Designing a minibinder for a nuclear transport factor 2 family protein

The target is a nuclear transport factor 2 family protein from Bacteroidota.

Target sequence: MKQLVFILSLLLSLSLHSQTENDKKEIKSIIKTIAEGWKERDVAKTTKHYDDKVDWTNAFGDRMQSKADLKTLLTEIYSLDFVMKGKSESQYKDINFLTPEIAIVRSKTVVKGQEWGDGTAMKDRHNHHLMVFQKKDKEWKVISHLISQAWIKK

Starting binder: MNTEKYKLSKEEIEELKEMFRKSENLRRIFASQLSGFLEEKGGDPEKIARFLYDLSKKFLAAWRRLQ

Co-folded model of the target and the binder:
Amino acid sequence: MKQLVFILSLLLSLSLHSQTENDKKEIKSIIKTIAEGWKERDVAKTTKHYDDKVDWTNAFGDRMQSKADLKTLLTEIYSLDFVMKGKSESQYKDINFLTPEIAIVRSKTVVKGQEWGDGTAMKDRHNHHLMVFQKKDKEWKVISHLISQAWIKK
Amino acid sequence: MNTEKYKLSKEEIEELKEMFRKSENLRRIFASQLSGFLEEKGGDPEKIARFLYDLSKKFLAAWRRLQ
Repeated sequence: MKQLVFILSLLLSLSLHSQTENDKKEIKSIIKTIAEGWKERDVAKTTKHYDDKVDWTNAFGDRMQSKADLKTLLTEIYSLDFVMKGKSESQYKDINFLTPEIAIVRSKTVVKGQEWGDGTAMKDRHNHHLMVFQKKDKEWKVISHLISQAWIKK
Repeated sequence: MNTEKYKLSKEEIEELKEMFRKSENLRRIFASQLSGFLEEKGGDPEKIARFLYDLSKKFLAAWRRLQ
């Protein structure tokens, strides 16, 4: 009895660990795909894993409450060449599962080399992200994304 | 200070008005650029005039591409 319970508990623990590691890999892959969409100016790629009813807020307080509205905004942003200059660098991603189907991601990116509209250099932009992921029908989707920019503190 | 060279034409001004009327997103991005520039670069009148002129030209180019 005691040996069987120990063996079953160990097998369950190994199974739960494998599931969690697969989910982390998928979430990291989605975050990478979003960053690639921005770099390529590809609206469809950027928004692929956003939920249709995503609640999205940029660093300036502009709020989009659907994937369709976010696509319209990104189409306009991607046409502004000076906005799209620069390179975004990831500093950390902390993934915390609230349930097997809900993850909270805190992450930080730094945008270097961006320009103002007159072509002058913009100082580095330090962006803190809060993303909420929900697994629906075996697929992870971003259901909420808030971006906060640090101007003075990093 | 000489800001006369940083004036938009009447036609450009009317095109910007149309852009701002039709795109709340572009209007908000334009406002954010102005606010951020003033906060970071300060209030030199010639630099502000140049910034507004250059920003307006780039927004008009983007607007024409979106049509």

All structures and binding outcomes here are computed, not measured.

Problem. Hypothetically, would K41R make the starting binder worse at binding the target, or better?

Solution. Neither, the prediction says. In the binder's second helix, Lys41 hydrogen-bonds to the backbone of target Ala121. Arginine instead engages target Asp118 and Thr120, while binder Phe37 and Glu40 lose some packing. Gains and losses seem to cancel, and the starting binder remains our baseline.

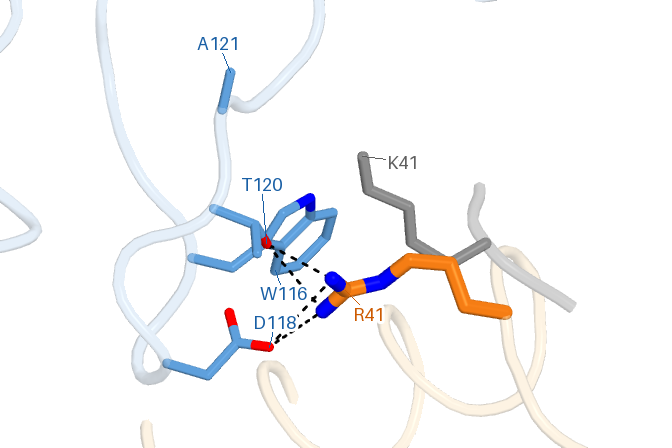
K41R, with the old side chain gray, the new one orange, and target Trp116, Asp118, Thr120 and Ala121 blue. Each close-up shows one of several predicted models, with close polar atoms joined by dashes; some don't hold up in repeat predictions, and the text doesn't count them.

Problem. Would D54F tighten or loosen the grip on the target?

Solution. Tighten it greatly, as modelled. Position 54, in the binder's third helix, rests against target Asp118 before and after. Phenylalanine probably relieves repulsion between two negative charges while offering more surface. Binder Arg50 also gains a salt bridge to that aspartate, and binder Glu40 meets target Met122. D54F joins the baseline.

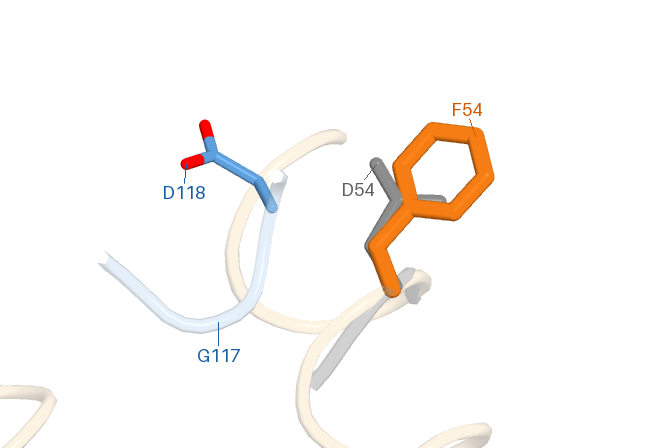
D54F beside target Gly117 and Asp118.

Problem. Can you tell how binding shifts, if at all, with the I29V variant?

Solution. Predicted binding shifts downward. Ile29, in the binder's second helix, leans on target Leu80. Valine, one carbon smaller, scarcely reaches it, suggesting that this hydrophobic contact needs the extra length. Isoleucine stays.

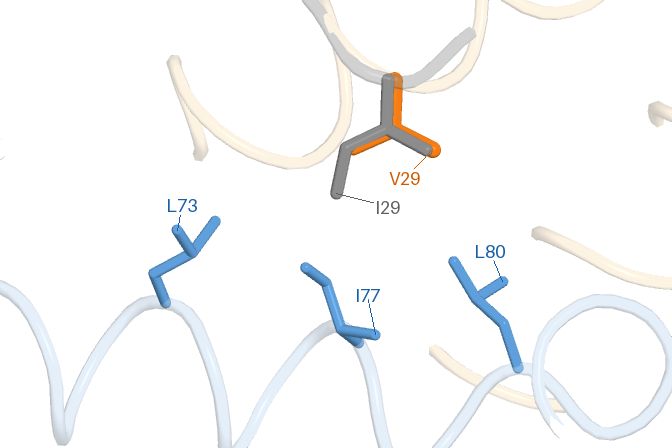
I29V with target Leu73, Ile77 and Leu80.

Problem. Is L26R/Q33H harmful or helpful?

Solution. Very harmful, by prediction, so neither second-helix mutation is kept. Arg26 preserves leucine's contact with target Glu76, adding a salt bridge there and a hydrogen bond to target Ser79, but binder Asn25 loses its bond to that glutamate. His33 retains target Phe82 and gains Val83, giving up Trp116 and the Gly117 backbone. We cannot divide the blame.

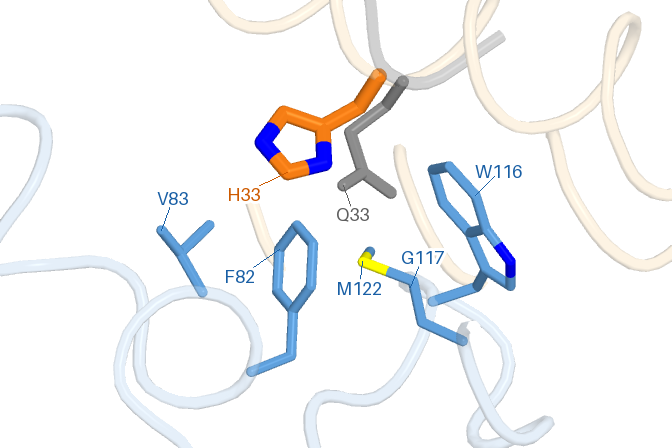
Q33H with target Phe82, Val83, Trp116 and Gly117.

Problem. Assume R28F/E40Q is introduced. Is binding predicted to drop?

Solution. Yes, it is, and the baseline stands. In the binder's second helix, Phe28 still touches target Asp62 but cannot make arginine's salt bridge. Gln40 preserves glutamate's hydrogen bonds to target Trp116 and Lys123 but loses Met122. Either loss could matter.

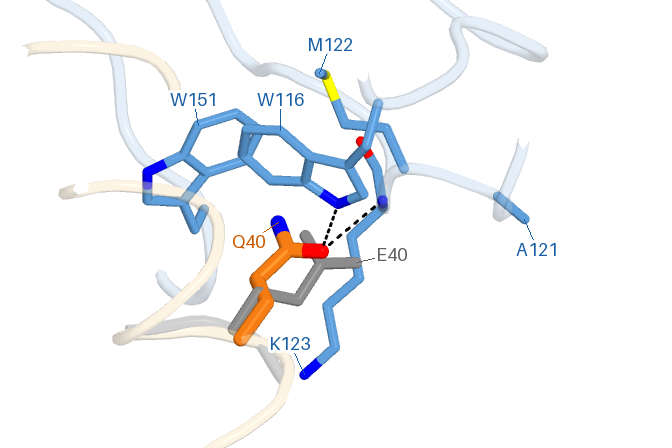
E40Q with target Trp116, Met122 and Lys123.

Problem. Would F59H make this a worse binder or a better one?

Solution. Far worse, as computed, and it is dropped. Phe59, in the binder's third helix, lies against target Leu80 and Phe82. With histidine, no reliable bound arrangement emerges, so we have no new contacts to inspect. A smaller, polar ring presumably suits this greasy patch poorly.

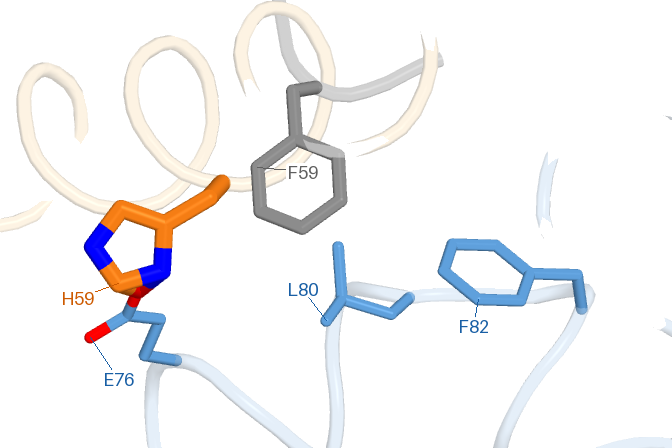
F59H with target Glu76, Leu80 and Phe82.

Problem. Would N25H tighten or loosen the binder's hold?

Solution. Loosen it, in the prediction. Asn25, early in the binder's second helix, touches target Leu73 and hydrogen-bonds to target Glu76. Histidine spreads across target Met64, Thr72 and Leu73 without that bond. The added packing apparently fails to compensate, so asparagine stays.

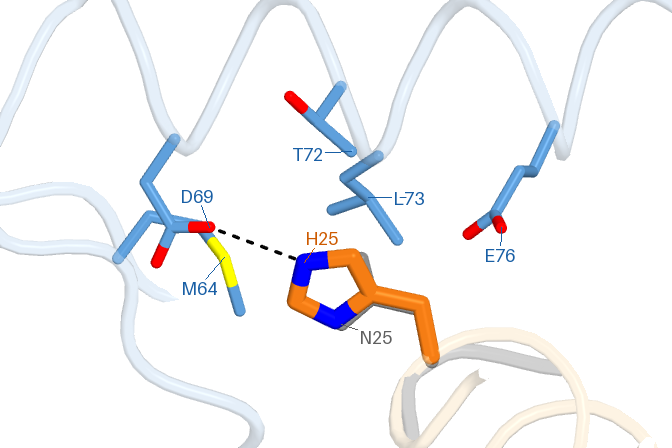
N25H with target Met64, Thr72, Leu73 and Glu76.

Problem. How does binding shift, if at all, with A62L?

Solution. It is predicted to shift sharply downward. Like alanine, leucine at this third-helix position meets target Ser79 and Leu80. However, binder Phe59 loses target Phe82, and binder Ser23 and Leu66 lose target Glu76. The larger side chain may wedge the surfaces apart. Alanine remains.

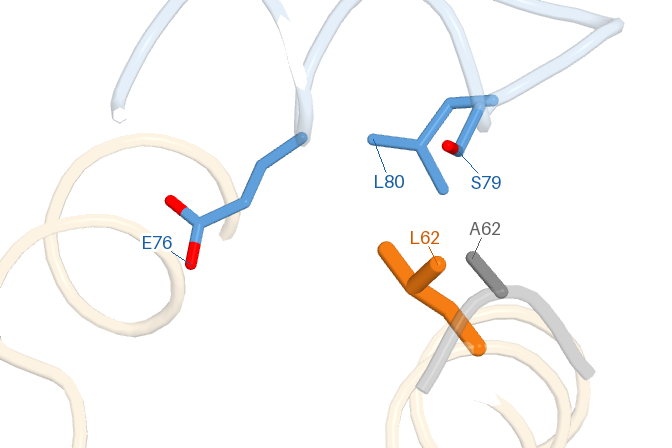
A62L beside target Glu76, Ser79 and Leu80.

Problem. Is Q33M harmful or helpful?

Solution. Neither, apparently: predicted binding is similar, and the baseline holds. Methionine preserves binder Gln33's packing against target Phe82 and Trp116 but lacks its hydrogen bond to the target's Gly117 backbone. That bond seems dispensable when the packing survives.

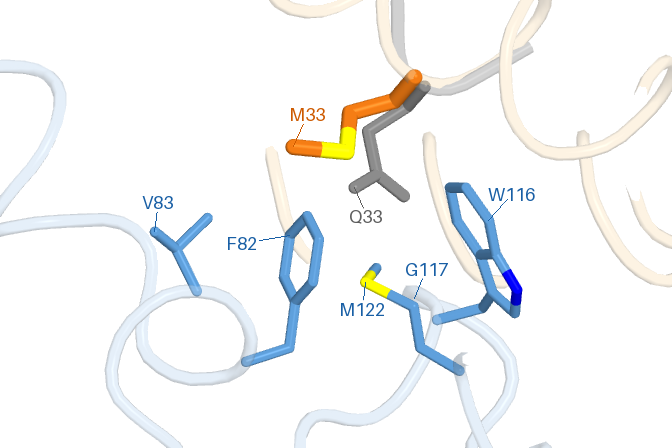
Q33M with target Phe82, Trp116 and Gly117.

Problem. Suppose L26R/R65L is introduced. Is binding expected to fall?

Solution. Yes, a steep fall is predicted, and the pair is discarded. Arg26 trades leucine's packing against target Glu76 for a salt bridge, while binder Ser23 and Asn25 lose their bonds to that glutamate. In the third helix, Leu65 forfeits arginine's salt bridge to target Asp81 and its bond to the target's Ser79 backbone. Both variants containing L26R fare badly, but neither isolates it.

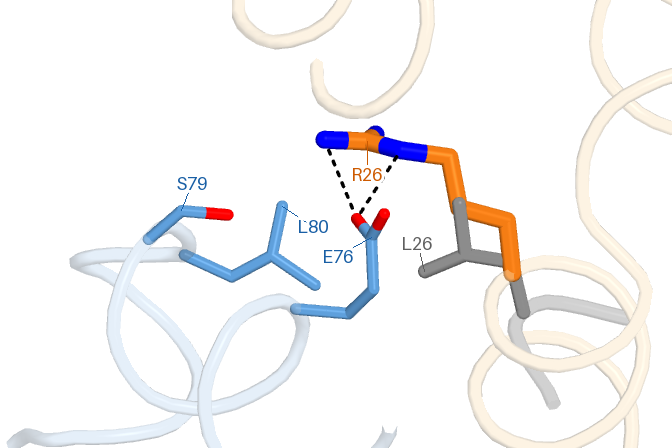
L26R with target Glu76, Ser79 and Leu80.

Problem. Hypothetically, would F37I make binding worse or better?

Solution. Much worse, as modelled. Both side chains reach target Trp116 from the second helix, but with isoleucine, binder Glu40 and Lys41 lose their bonds to the target's backbone, although Lys41 finds target Thr120. The flat ring may help seat this whole target loop, and it stays.

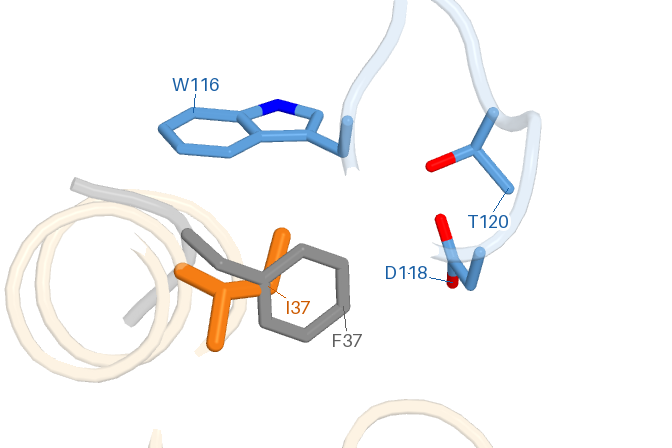
F37I with target Trp116, Asp118 and Thr120.

Problem. Would K58E tighten or loosen the grip?

Solution. Likely neither, by prediction, so the baseline keeps lysine. In the binder's third helix, Lys58 touches target Phe82 and Gly117, whereas glutamate touches only Phe82. Tolerance of a reversed charge suggests that charge matters little here.

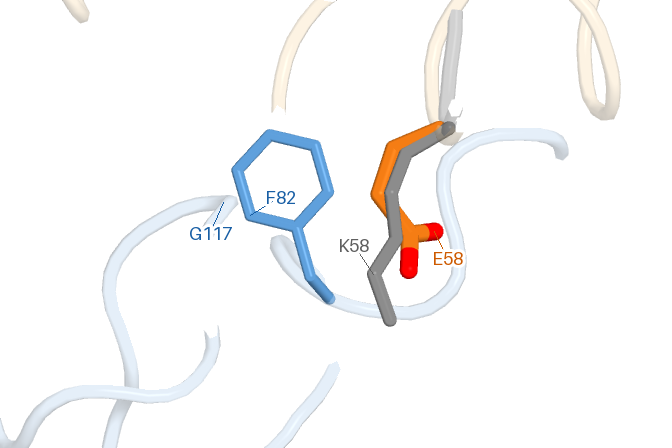
K58E beside target Phe82 and Gly117.

Problem. Can you say how binding shifts, if at all, with F51K?

Solution. Computed binding shifts far downward. Lysine retains this third-helix position's contact with target Asp118 and even adds a salt bridge. Yet binder Glu40 loses target Met122, and binder Lys41 loses its bond to target Ala121. The ring perhaps braces the binder's helices against this loop, a job a charge cannot do. Phenylalanine stays.

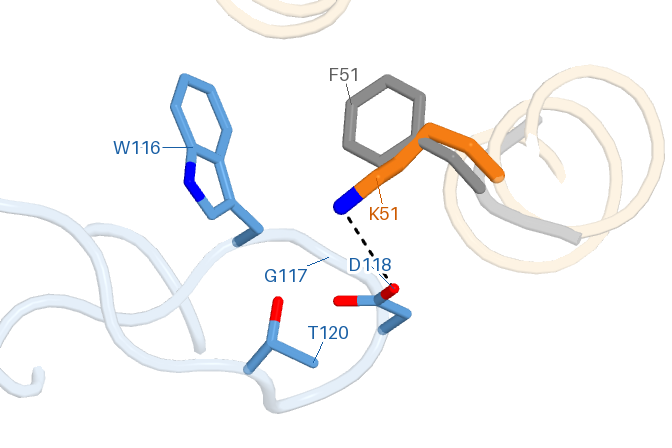
F51K with target Trp116, Gly117, Asp118 and Thr120.

Problem. Is E39M harmful or helpful?

Solution. Neither, the prediction suggests, and it is not adopted. Glu39, in the binder's second helix, only grazes target Trp151, and methionine makes no lasting contact. There seems little to gain or lose at this edge.

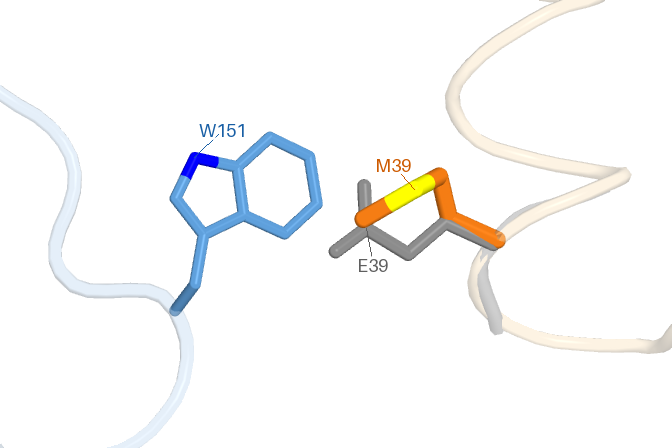
E39M near target Trp151.

Problem. Assume F37V/F59N is introduced. Is binding predicted to drop?

Solution. Yes, drastically, and the baseline stands. The binder gives up the ring facing target Trp116 and the ring facing target Leu80 and Phe82, and can no longer be placed with confidence. The effects are inseparable here, though they agree with the single mutations at both positions.

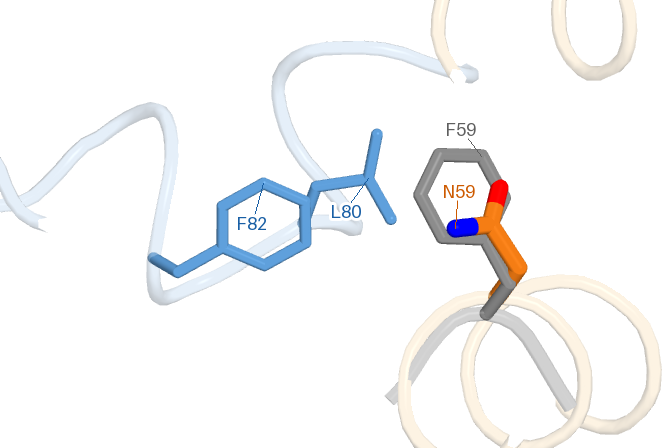
F59N with target Leu80 and Phe82.

Problem. Would K58Q/A62M leave this binder worse or better?

Solution. Far worse in predicted binding, so neither is kept. Gln58 retains target Phe82 but loses Gly117. Met62 still meets target Ser79 and Leu80, while binder Ile29 loses that leucine. Given K58E and A62L, crowding at binder position 62 is the likelier cause, though this pair cannot prove it.

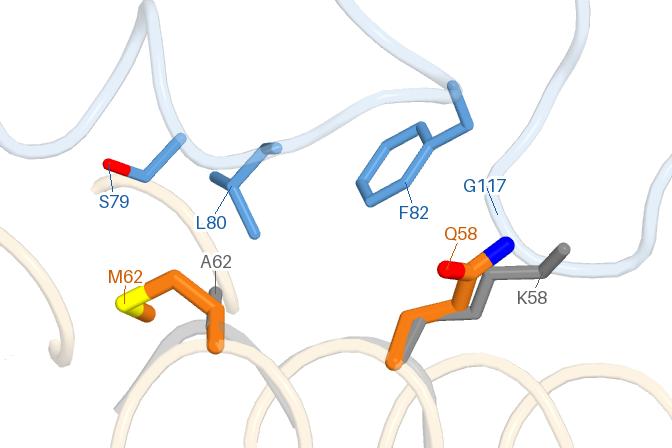
K58Q/A62M with target Ser79, Leu80, Phe82 and Gly117.

Problem. Would S32Q/L55M tighten or loosen the grip on the target?

Solution. Tighten it, as modelled. In the binder's second helix, Gln32 keeps serine's contact with target Phe60, and its longer side chain hydrogen-bonds to target Asp62. In the third, Met55 keeps leucine's contact with target Phe82 and adds Gly117. Extra reach may help at either position, and both mutations join the baseline.

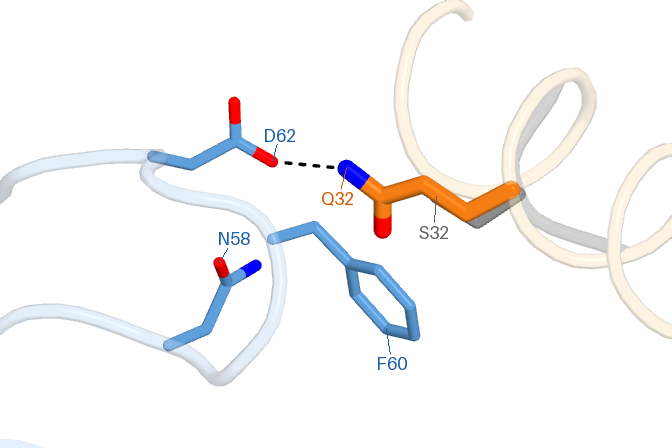
S32Q with target Asn58, Phe60 and Asp62.

The best design overall carries S32Q/D54F/L55M and is predicted to bind far better than the start.

Final binder: MNTEKYKLSKEEIEELKEMFRKSENLRRIFAQQLSGFLEEKGGDPEKIARFLYFMSKKFLAAWRRLQ

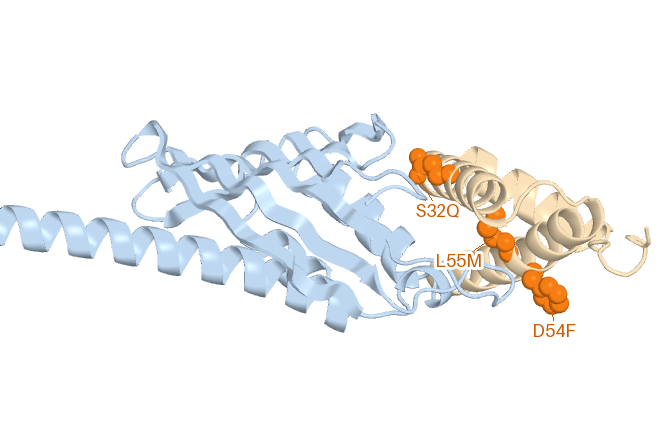
The final complex, target pale blue and binder pale orange, with the S32Q/D54F/L55M side chains as orange spheres.

What, then, does this target want? The predictions favor aromatic rings at binder positions 37, 51 and 54, facing the target's Trp116 to Asp118 loop, and at 59, against target Leu80 and Phe82. They also favor isoleucine over valine at binder position 29, a small residue at 62, and Gln32 together with Met55. Around this packing, the preferred design keeps polar links: binder Asn25 to target Glu76, Arg28 to target Asp62, Glu40 to target Trp116, Arg50 to target Asp118 and Arg65 to target Asp81. Of these, only Asn25 is tested alone.

The predictions argue against an acid at binder position 54, bulk at 62, and giving up the interface rings, even for a new salt bridge.